# Fitting a minibinder to 2-hydroxychromene-2-carboxylate isomerase

A surface that mixes hydrocarbon with charge poses an awkward problem: a binder has to cover the nonpolar side chains without stripping water from charged neighbours and leaving them unpaired. This site on 2-hydroxychromene-2-carboxylate isomerase from Hyphomicrobiales offered such a mixture, with alanine, valine and leucine beside arginine, aspartate and glutamate.

Target sequence: MDIDNSVDYYCWLMSDWAYLGGVRFRQIAARHGLAVNVIPMRMQEVYKESGGILLDDRSWQRRDYRIHELKRWSARLGVPVNIEPKFFPTDVDMASCMVIAAQRAGLAVLDLCEAMMRAMWVADLDLADPAVLVEIANSVGMDGRELLASATTDAVRSEYAGNTQRALAAGVFGSPFYVYSGEKFWGQDRLDMFEEAVVRRSGRDLGRRPD

Starting 65-residue minibinder: MTEEERVKEQMFQTGVAKIRVKIGLRNIAESGDPEGFEGEREALQEELAELEEIRARLKAELAAL

The predicted pose of the binder on its target:
């Protein structure tokens, strides 16, 4: 579609930072009428090729700093986060495929992503449990059983498998990652700069949409 | 918070509660002594019925907005 009117959102559904930024990202996209393309990816594979380090393999200094950051961003944003969620890490492959299925169906996919991440980071629910996933989808007005069935199709699984290579080819190395008109923004703490870029391109275009 | 945002938040919270109740009922059904949990099962079934009623009202509220 129009490159200035869309944003690619690469995400790992168990990313704490994607959770913390999810509402703000959706609000920015809505304010500016941006079409969002959600691209769930296998973060372990992205890290392997891009030099990332999984949380359990990081030094204690980096893990400790992450906790400081989570607490202060939670306080700043007024967004609650459980520092030690009960089901983290977990397998998010089925959840990711349900997000792809929801997007293919033209549903409110960001609402689903937000509910899934909130279920992990606030409600201590296991995103690997299909019964949990069905009820999360139902809670945002979707048919969770139908989405779960669609998530197991070859078309959806192939798209999910291809999303990791798409992410690597786009230069993605972490989550959340926003790509807008070729410009890359890594992390929820870059969302203000992402919105500034959107404003700059809208002002330069001067198409004056309402009139 | 707008009225729509408030209703959507209540839909999320009651959705989470409903999930937890269903997990509790599944755990009782899969236990080695489901009769030992009859009181808990009945309490969870009552809570589930209340959550369904609340969620039906919330859906009507959203439809009216």
């Amino acid at each position: 579609m129009d490159i200035d009117n869309s944003v690619d959102y690469y995400c790992w559904l168990m990313s704490d930072w994607a959770y913390l930024g999810g509402v703000r990202f959706r609000q920015i996209a809505a304010r500016h009428g941006l079409a969002v393309n959600v691209i769930p990816m296998r973060m372990q594979e992205v890290y392997k090729e891009s030099g990332g380090i999984l949380l359990d393999d990081r030094s204690w200094q980096r893990r400790d700093y992450r906790i400081h950051e989570l607490k202060r961003w939670s306080a700043r944003l007024g967004v609650p986060v459980n520092i030690e969620p009960k089901f983290f890490p977990t397998d998010v492959d089925m959840a990711s495929c349900m997000v792809i299925a929801a997007q293919r169906a033209g549903l409110a996919v960001l609402d689903l992503c937000e509910a899934m991440m909130r279920a992990m980071w606030v409600a201590d629910l296991d995103l690997a449990d299909p019964a949990v996933l069905v009820e999360i989808a139902n809670s945002v007005g979707m048919d969770g059983r139908e989405l779960l069935a669609s998530a197991t199709t070859d078309a959806v699984r192939s798209e999910y498998a291809g999303n990791t290579q798409r992410a690597l080819a786009a230069g993605v190395f972490g989550s959340p990652f926003y790509v807008y008109s070729g410009e890359k923004f890594w992390g929820q703490d870059r969302l203000d700069m992402f919105e500034e870029a959107v404003v700059r391109r809208s002002g330069r275009d001067l198409g004056r949409r309402p009139d | 918070m707008t009225e729509e945002e408030r209703v959507k938040e209540q839909m999320f919270q009651t959705g989470v509660a409903k999930i937890r109740v269903k997990i509790g009922l599944r755990n009782i059904a899969e236990s080695g002594d489901p009769e030992g949990f009859e009181g808990e099962r009945e309490a969870l079934q009552e809570e589930l019925a209340e959550l369904e009623e609340i969620r039906a009202r919330l859906k009507a509220e959203l439809a009216a907005l």

Every structure and effect described here was predicted, with no input from binding measurements. Each variant was built on and compared with the baseline, the best design up to that point. Mutations always refer to the binder.

## E9→Y/R20→I

On the binder's first helix, E9 formed a salt bridge with target R118, and R20 hydrogen-bonded to the backbone of target A123. The variant came out far behind in the prediction, with no reliable placement on the target. Tyrosine lacks the charge and isoleucine the side-chain donor, so either loss could have mattered.

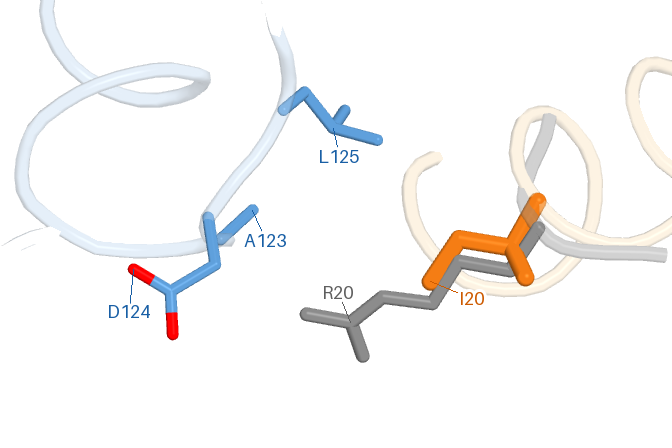
R20→I near target A123, D124 and L125, with the old side chain gray, the new one orange and target residues blue. Here and below, any dashes link polar atoms that lie close in one sampled model; only those that persist from model to model count as bonds in the text.

## E9→D/Q13→D

E9 paired with target R118, which Q13, a helical turn away, only brushed. With aspartate at both positions, binding was predicted to be much weaker, and the pose became uncertain. The shorter acid may have failed to reach the arginine, though Q13→D could also have contributed.

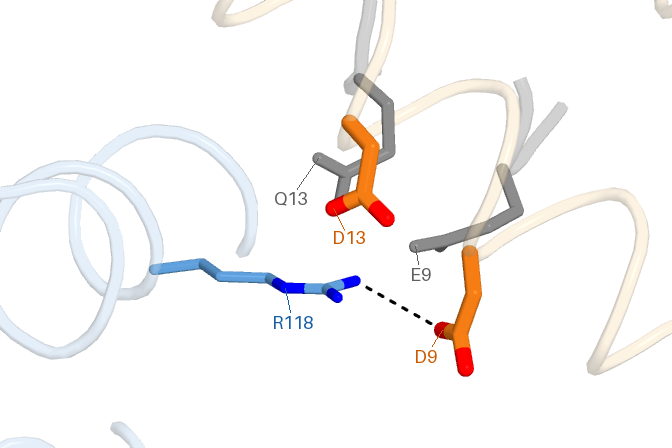
E9→D/Q13→D beside target R118.

## I19→R/R20→I

I19, on the first helix, rested against target L125, V132 and E135, while R20 held the backbone of target A123. This pair fell far behind in the prediction and had no dependable pose. Plausible costs included putting a long, charged side chain against nonpolar residues and losing the hydrogen bond.

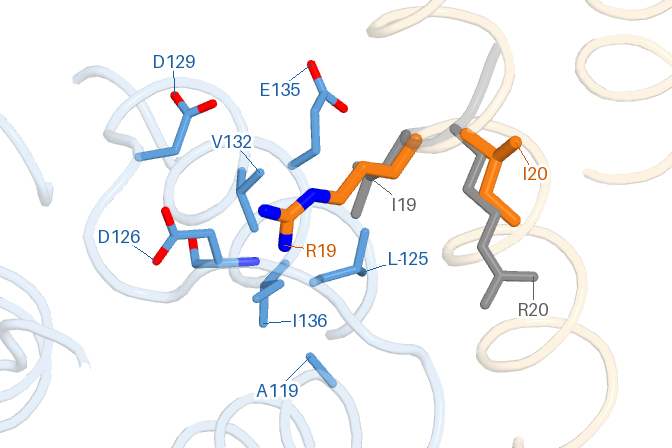
I19→R/R20→I laid onto the baseline pose, near target L125, D129, V132 and E135.

## E9→W/I19→M

These mutations replaced the partner of target R118 and the isoleucine lying against target L125 and V132. The variant was predicted to bind much more weakly. Its placement was unresolved, and the missing charge could not be separated from methionine's different shape as a cause.

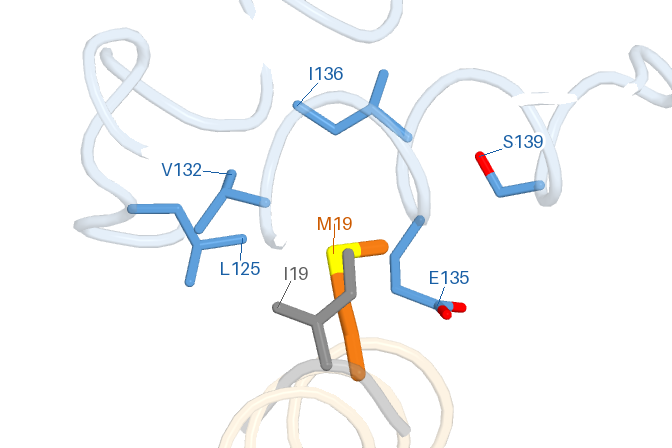
I19→M among target L125, V132, E135 and I136.

## E38→A

E38 sat on the binder's second helix, without a lasting target contact. The prediction was essentially unchanged, and the mutation was not kept. Alanine made no lasting contact either, consistent with a position outside the interface.

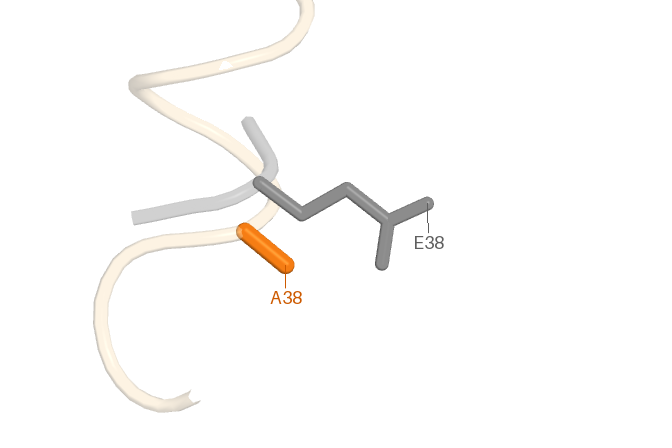
E38→A, with no target residue close enough to draw.

## I19→F/R20→T

I19 covered target L125 and V132, next to the bond from R20 to target A123. The replacements came out far behind in the prediction, leaving no trustworthy pose. A phenyl ring may have been too bulky, and threonine was probably too short to reach the target backbone.

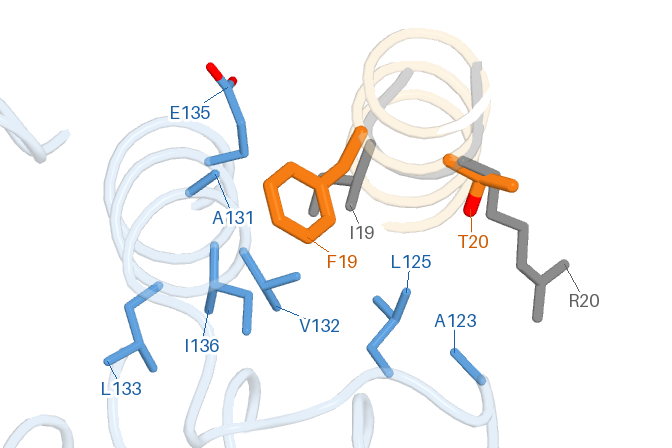
I19→F/R20→T overlaid on the baseline pose, near target A123, L125, V132 and E135.

## G15→Y/R26→N

On the first helix, G15 had no persistent target contact, whereas R26 formed a salt bridge with target D129. Predicted binding was much weaker, and no clear docking arrangement emerged. Tyrosine might have crowded a space that glycine left open, or the lost charge pair might have been responsible.

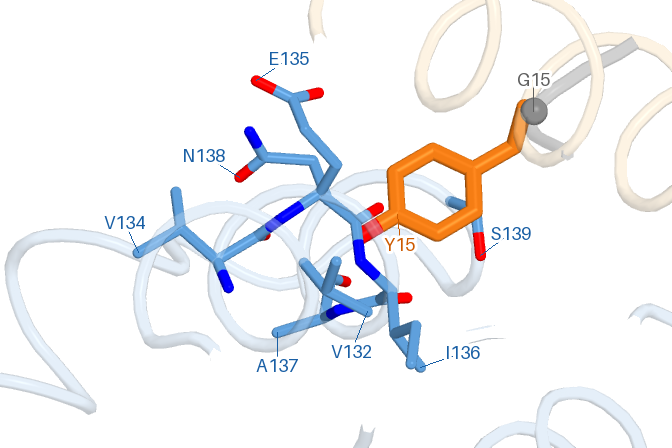
G15→Y laid onto the baseline pose, near target E135, I136 and S139.

## I19→Y

This mutation changed only the residue nestled against target L125, V132 and E135. The variant finished far behind in the prediction and could not be placed reliably. Here the cost belonged to position 19 alone, suggesting too little room for a large ring.

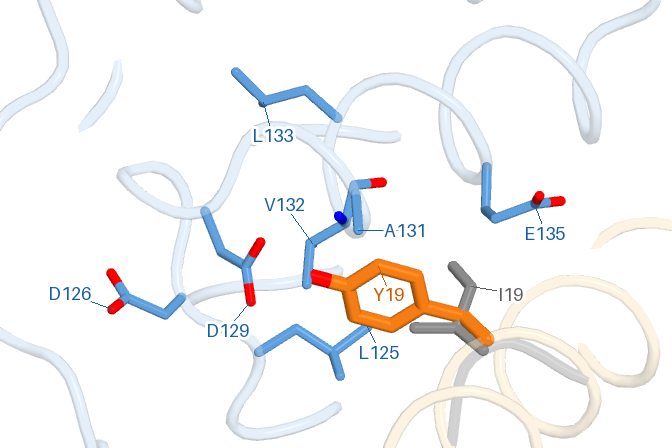
I19→Y superimposed on the baseline pose, among target L125, V132 and E135.

## I19→N/R20→E

I19 supplied nonpolar contact with target L125 and V132, and R20 donated a hydrogen bond to target A123. The variant was predicted to bind far more weakly, with no settled pose. Asparagine is not bulky, but its amide may have been costly to bury, and glutamate's carboxylate could not replace arginine as a donor.

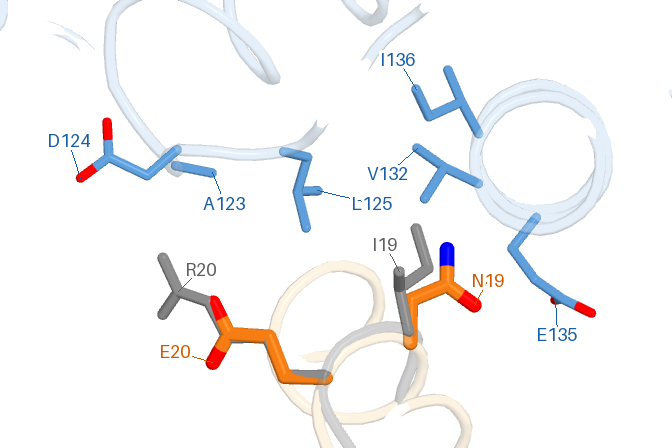
I19→N/R20→E laid onto the baseline pose, near target A123, D124, L125 and V132.

## I19→Y/K22→Y

Both I19 and K22 leaned on target E135 from the first helix, with the lysine also forming a salt bridge to it. The double tyrosine came out far behind in the prediction and lacked a reliable pose. Since I19→Y had done likewise alone, this said little about position 22.

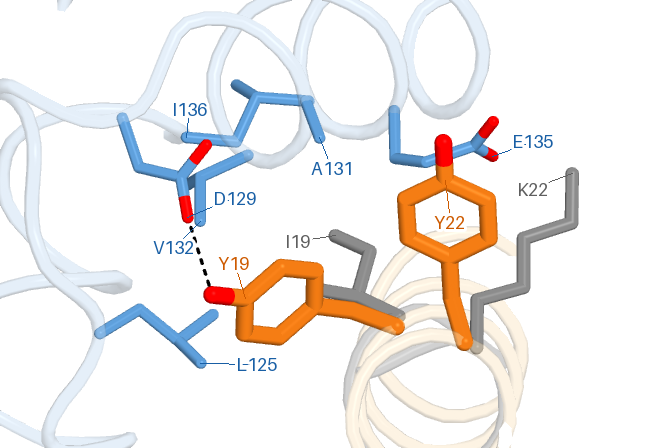
I19→Y/K22→Y near target L125, A131, V132 and E135.

## R6→M/K22→Q

R6, early in the first helix, had no regular target partner, while K22 paired with target E135. This variant was predicted to bind much more tightly and replaced the starting design as the baseline.

M6 also made no lasting contact, and Q22 only grazed target A131 and E135, but binder K18 now lay against E135. Removing one lysine may have let its neighbour approach the acid, or methionine may have favored the binder's helix. Neither mutation was tested alone, so neither could take the credit.

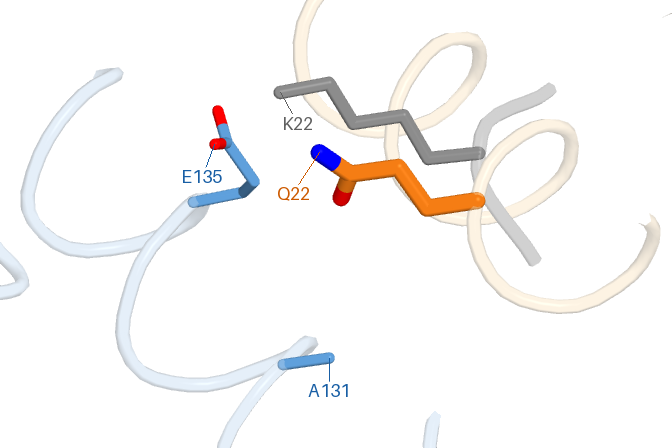
K22→Q beside target A131 and E135.

## E9→A

E9 still formed its salt bridge with target R118. Trimming it to alanine put the design far behind in the prediction. A9 had no sustained target contact. Because alanine generally suits helices, the lost charge pair was a likelier explanation than a damaged fold, in keeping with the earlier variants that replaced E9.

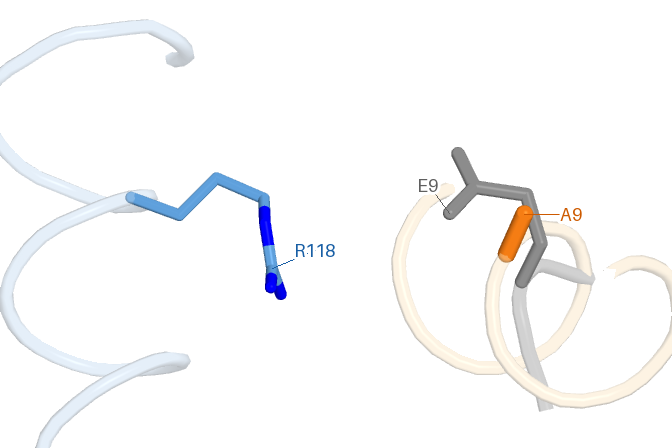
E9→A beside target R118.

## R55→Q

From the second helix, R55 lightly touched target E135, N138 and S139. Glutamine came out ahead in the prediction and was carried forward alongside M6 and Q22. Q55 still skimmed E135 and N138, but no longer S139. A smaller, neutral side chain may have fitted this edge more easily, although such faint contacts did not explain the gain.

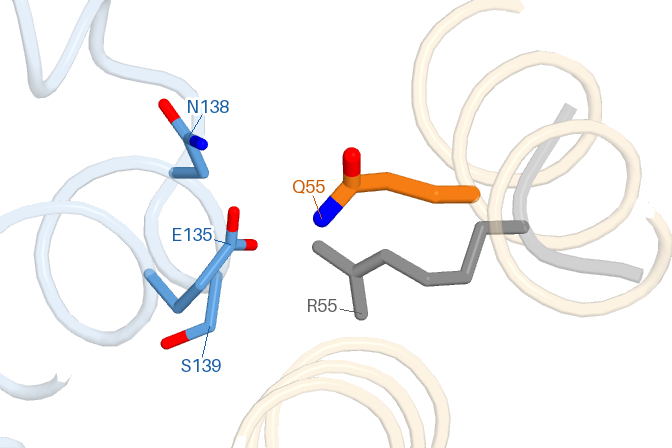
R55→Q near target E135, N138 and S139.

## K8→N

In this baseline, K8 on the first helix formed a salt bridge with target D111. Asparagine was predicted to weaken binding greatly, and the binder's placement became uncertain. The short, neutral side chain probably gave up that attraction, and may also have made the helix less stable.

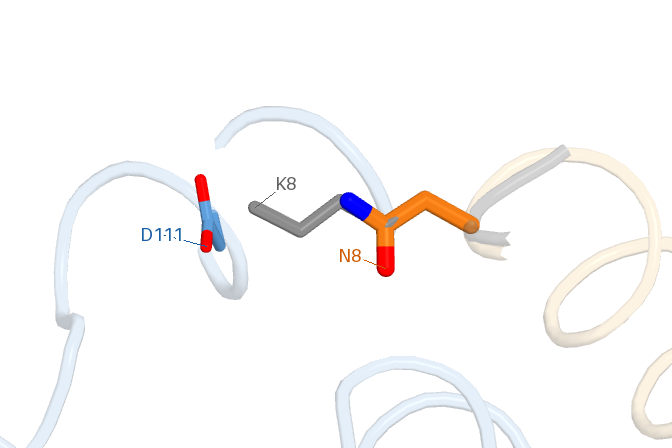
K8→N overlaid on the baseline pose, near target D111.

## I19→M

I19 now sat against target L125, V132, E135 and I136. Methionine, this time on its own, came out far behind in the prediction. It touched the same residues, so the contacts alone did not account for the drop. Its longer, more flexible chain may have been harder to accommodate.

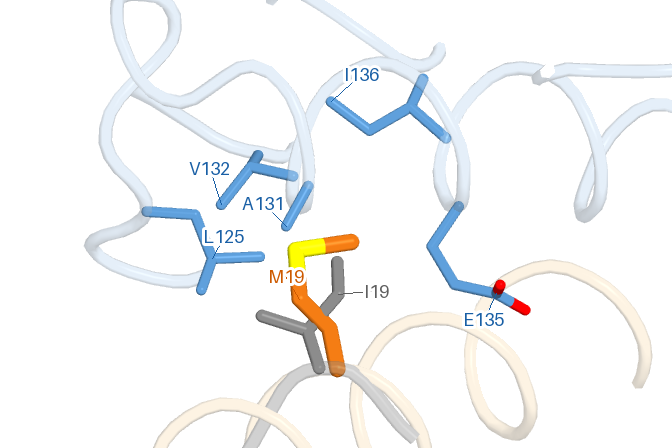
I19→M among target L125, A131, V132, E135 and I136.

## I19→A/Q22→K

I19 contacted target L125, V132, E135 and I136, while Q22 made glancing contact with target A131 and E135. The variant was predicted to bind more tightly and became the baseline.

A19 kept contact with only V132 and E135, and the restored K22 regained its packing and salt bridge with E135. Alanine may have let the helix seat more comfortably, or the salt bridge may have outweighed some lost packing. The paired change left both readings open.

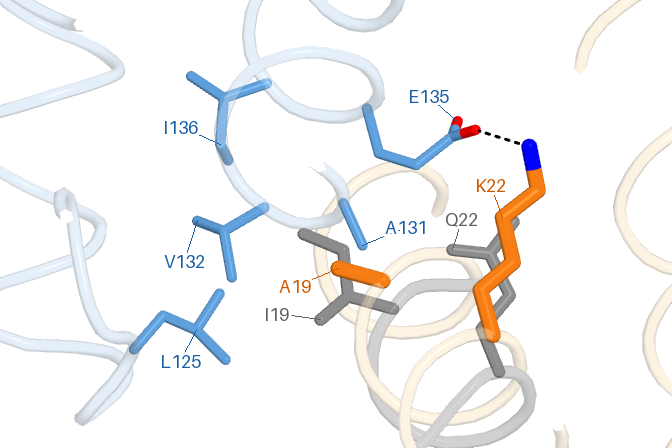
I19→A/Q22→K near target L125, A131, V132, E135 and I136.

## R6→M/I19→A/R55→Q together

That variant was the best overall, with a confidently modelled interface and much tighter predicted binding than the start. It carried M6, A19 and Q55, with position 22 back to its original lysine.

Final sequence: MTEEEMVKEQMFQTGVAKARVKIGLRNIAESGDPEGFEGEREALQEELAELEEIQARLKAELAAL

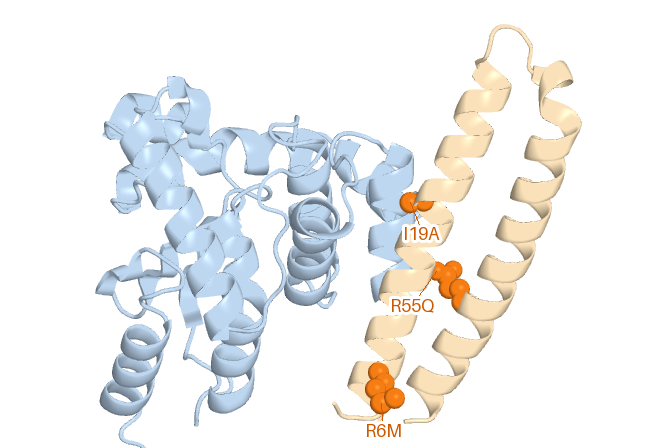
The whole final complex, with the target pale blue, the binder pale orange and the side chains from R6→M/I19→A/R55→Q as orange spheres.

## What this target wants from a binder

The predictions favored a first helix with a nonpolar middle and matched charges around it. In the final model, binder M11 lay against target S139, F12 against A115 and R118, V16 against A123 and L125, and A19 against V132 and E135. Binder E9 paired with target R118, K18 and K22 with E135, and R26 with D129, while R20 bonded to the backbone of A123.

Single mutations gave the clearest support to glutamate at 9, lysine at 8 and glutamine over arginine at 55. The case for arginine at 20 and 26 rested on paired mutations, and positions 11, 12, 16 and 18 were never varied. Position 22 accepted lysine or glutamine in favored designs.

At position 19, the predictions favored a compact nonpolar side chain: isoleucine, or alanine together with K22. They argued against tyrosine or methionine there and, less directly, against phenylalanine, arginine or asparagine. They also disfavored giving up the charge pairs at positions 8 and 9.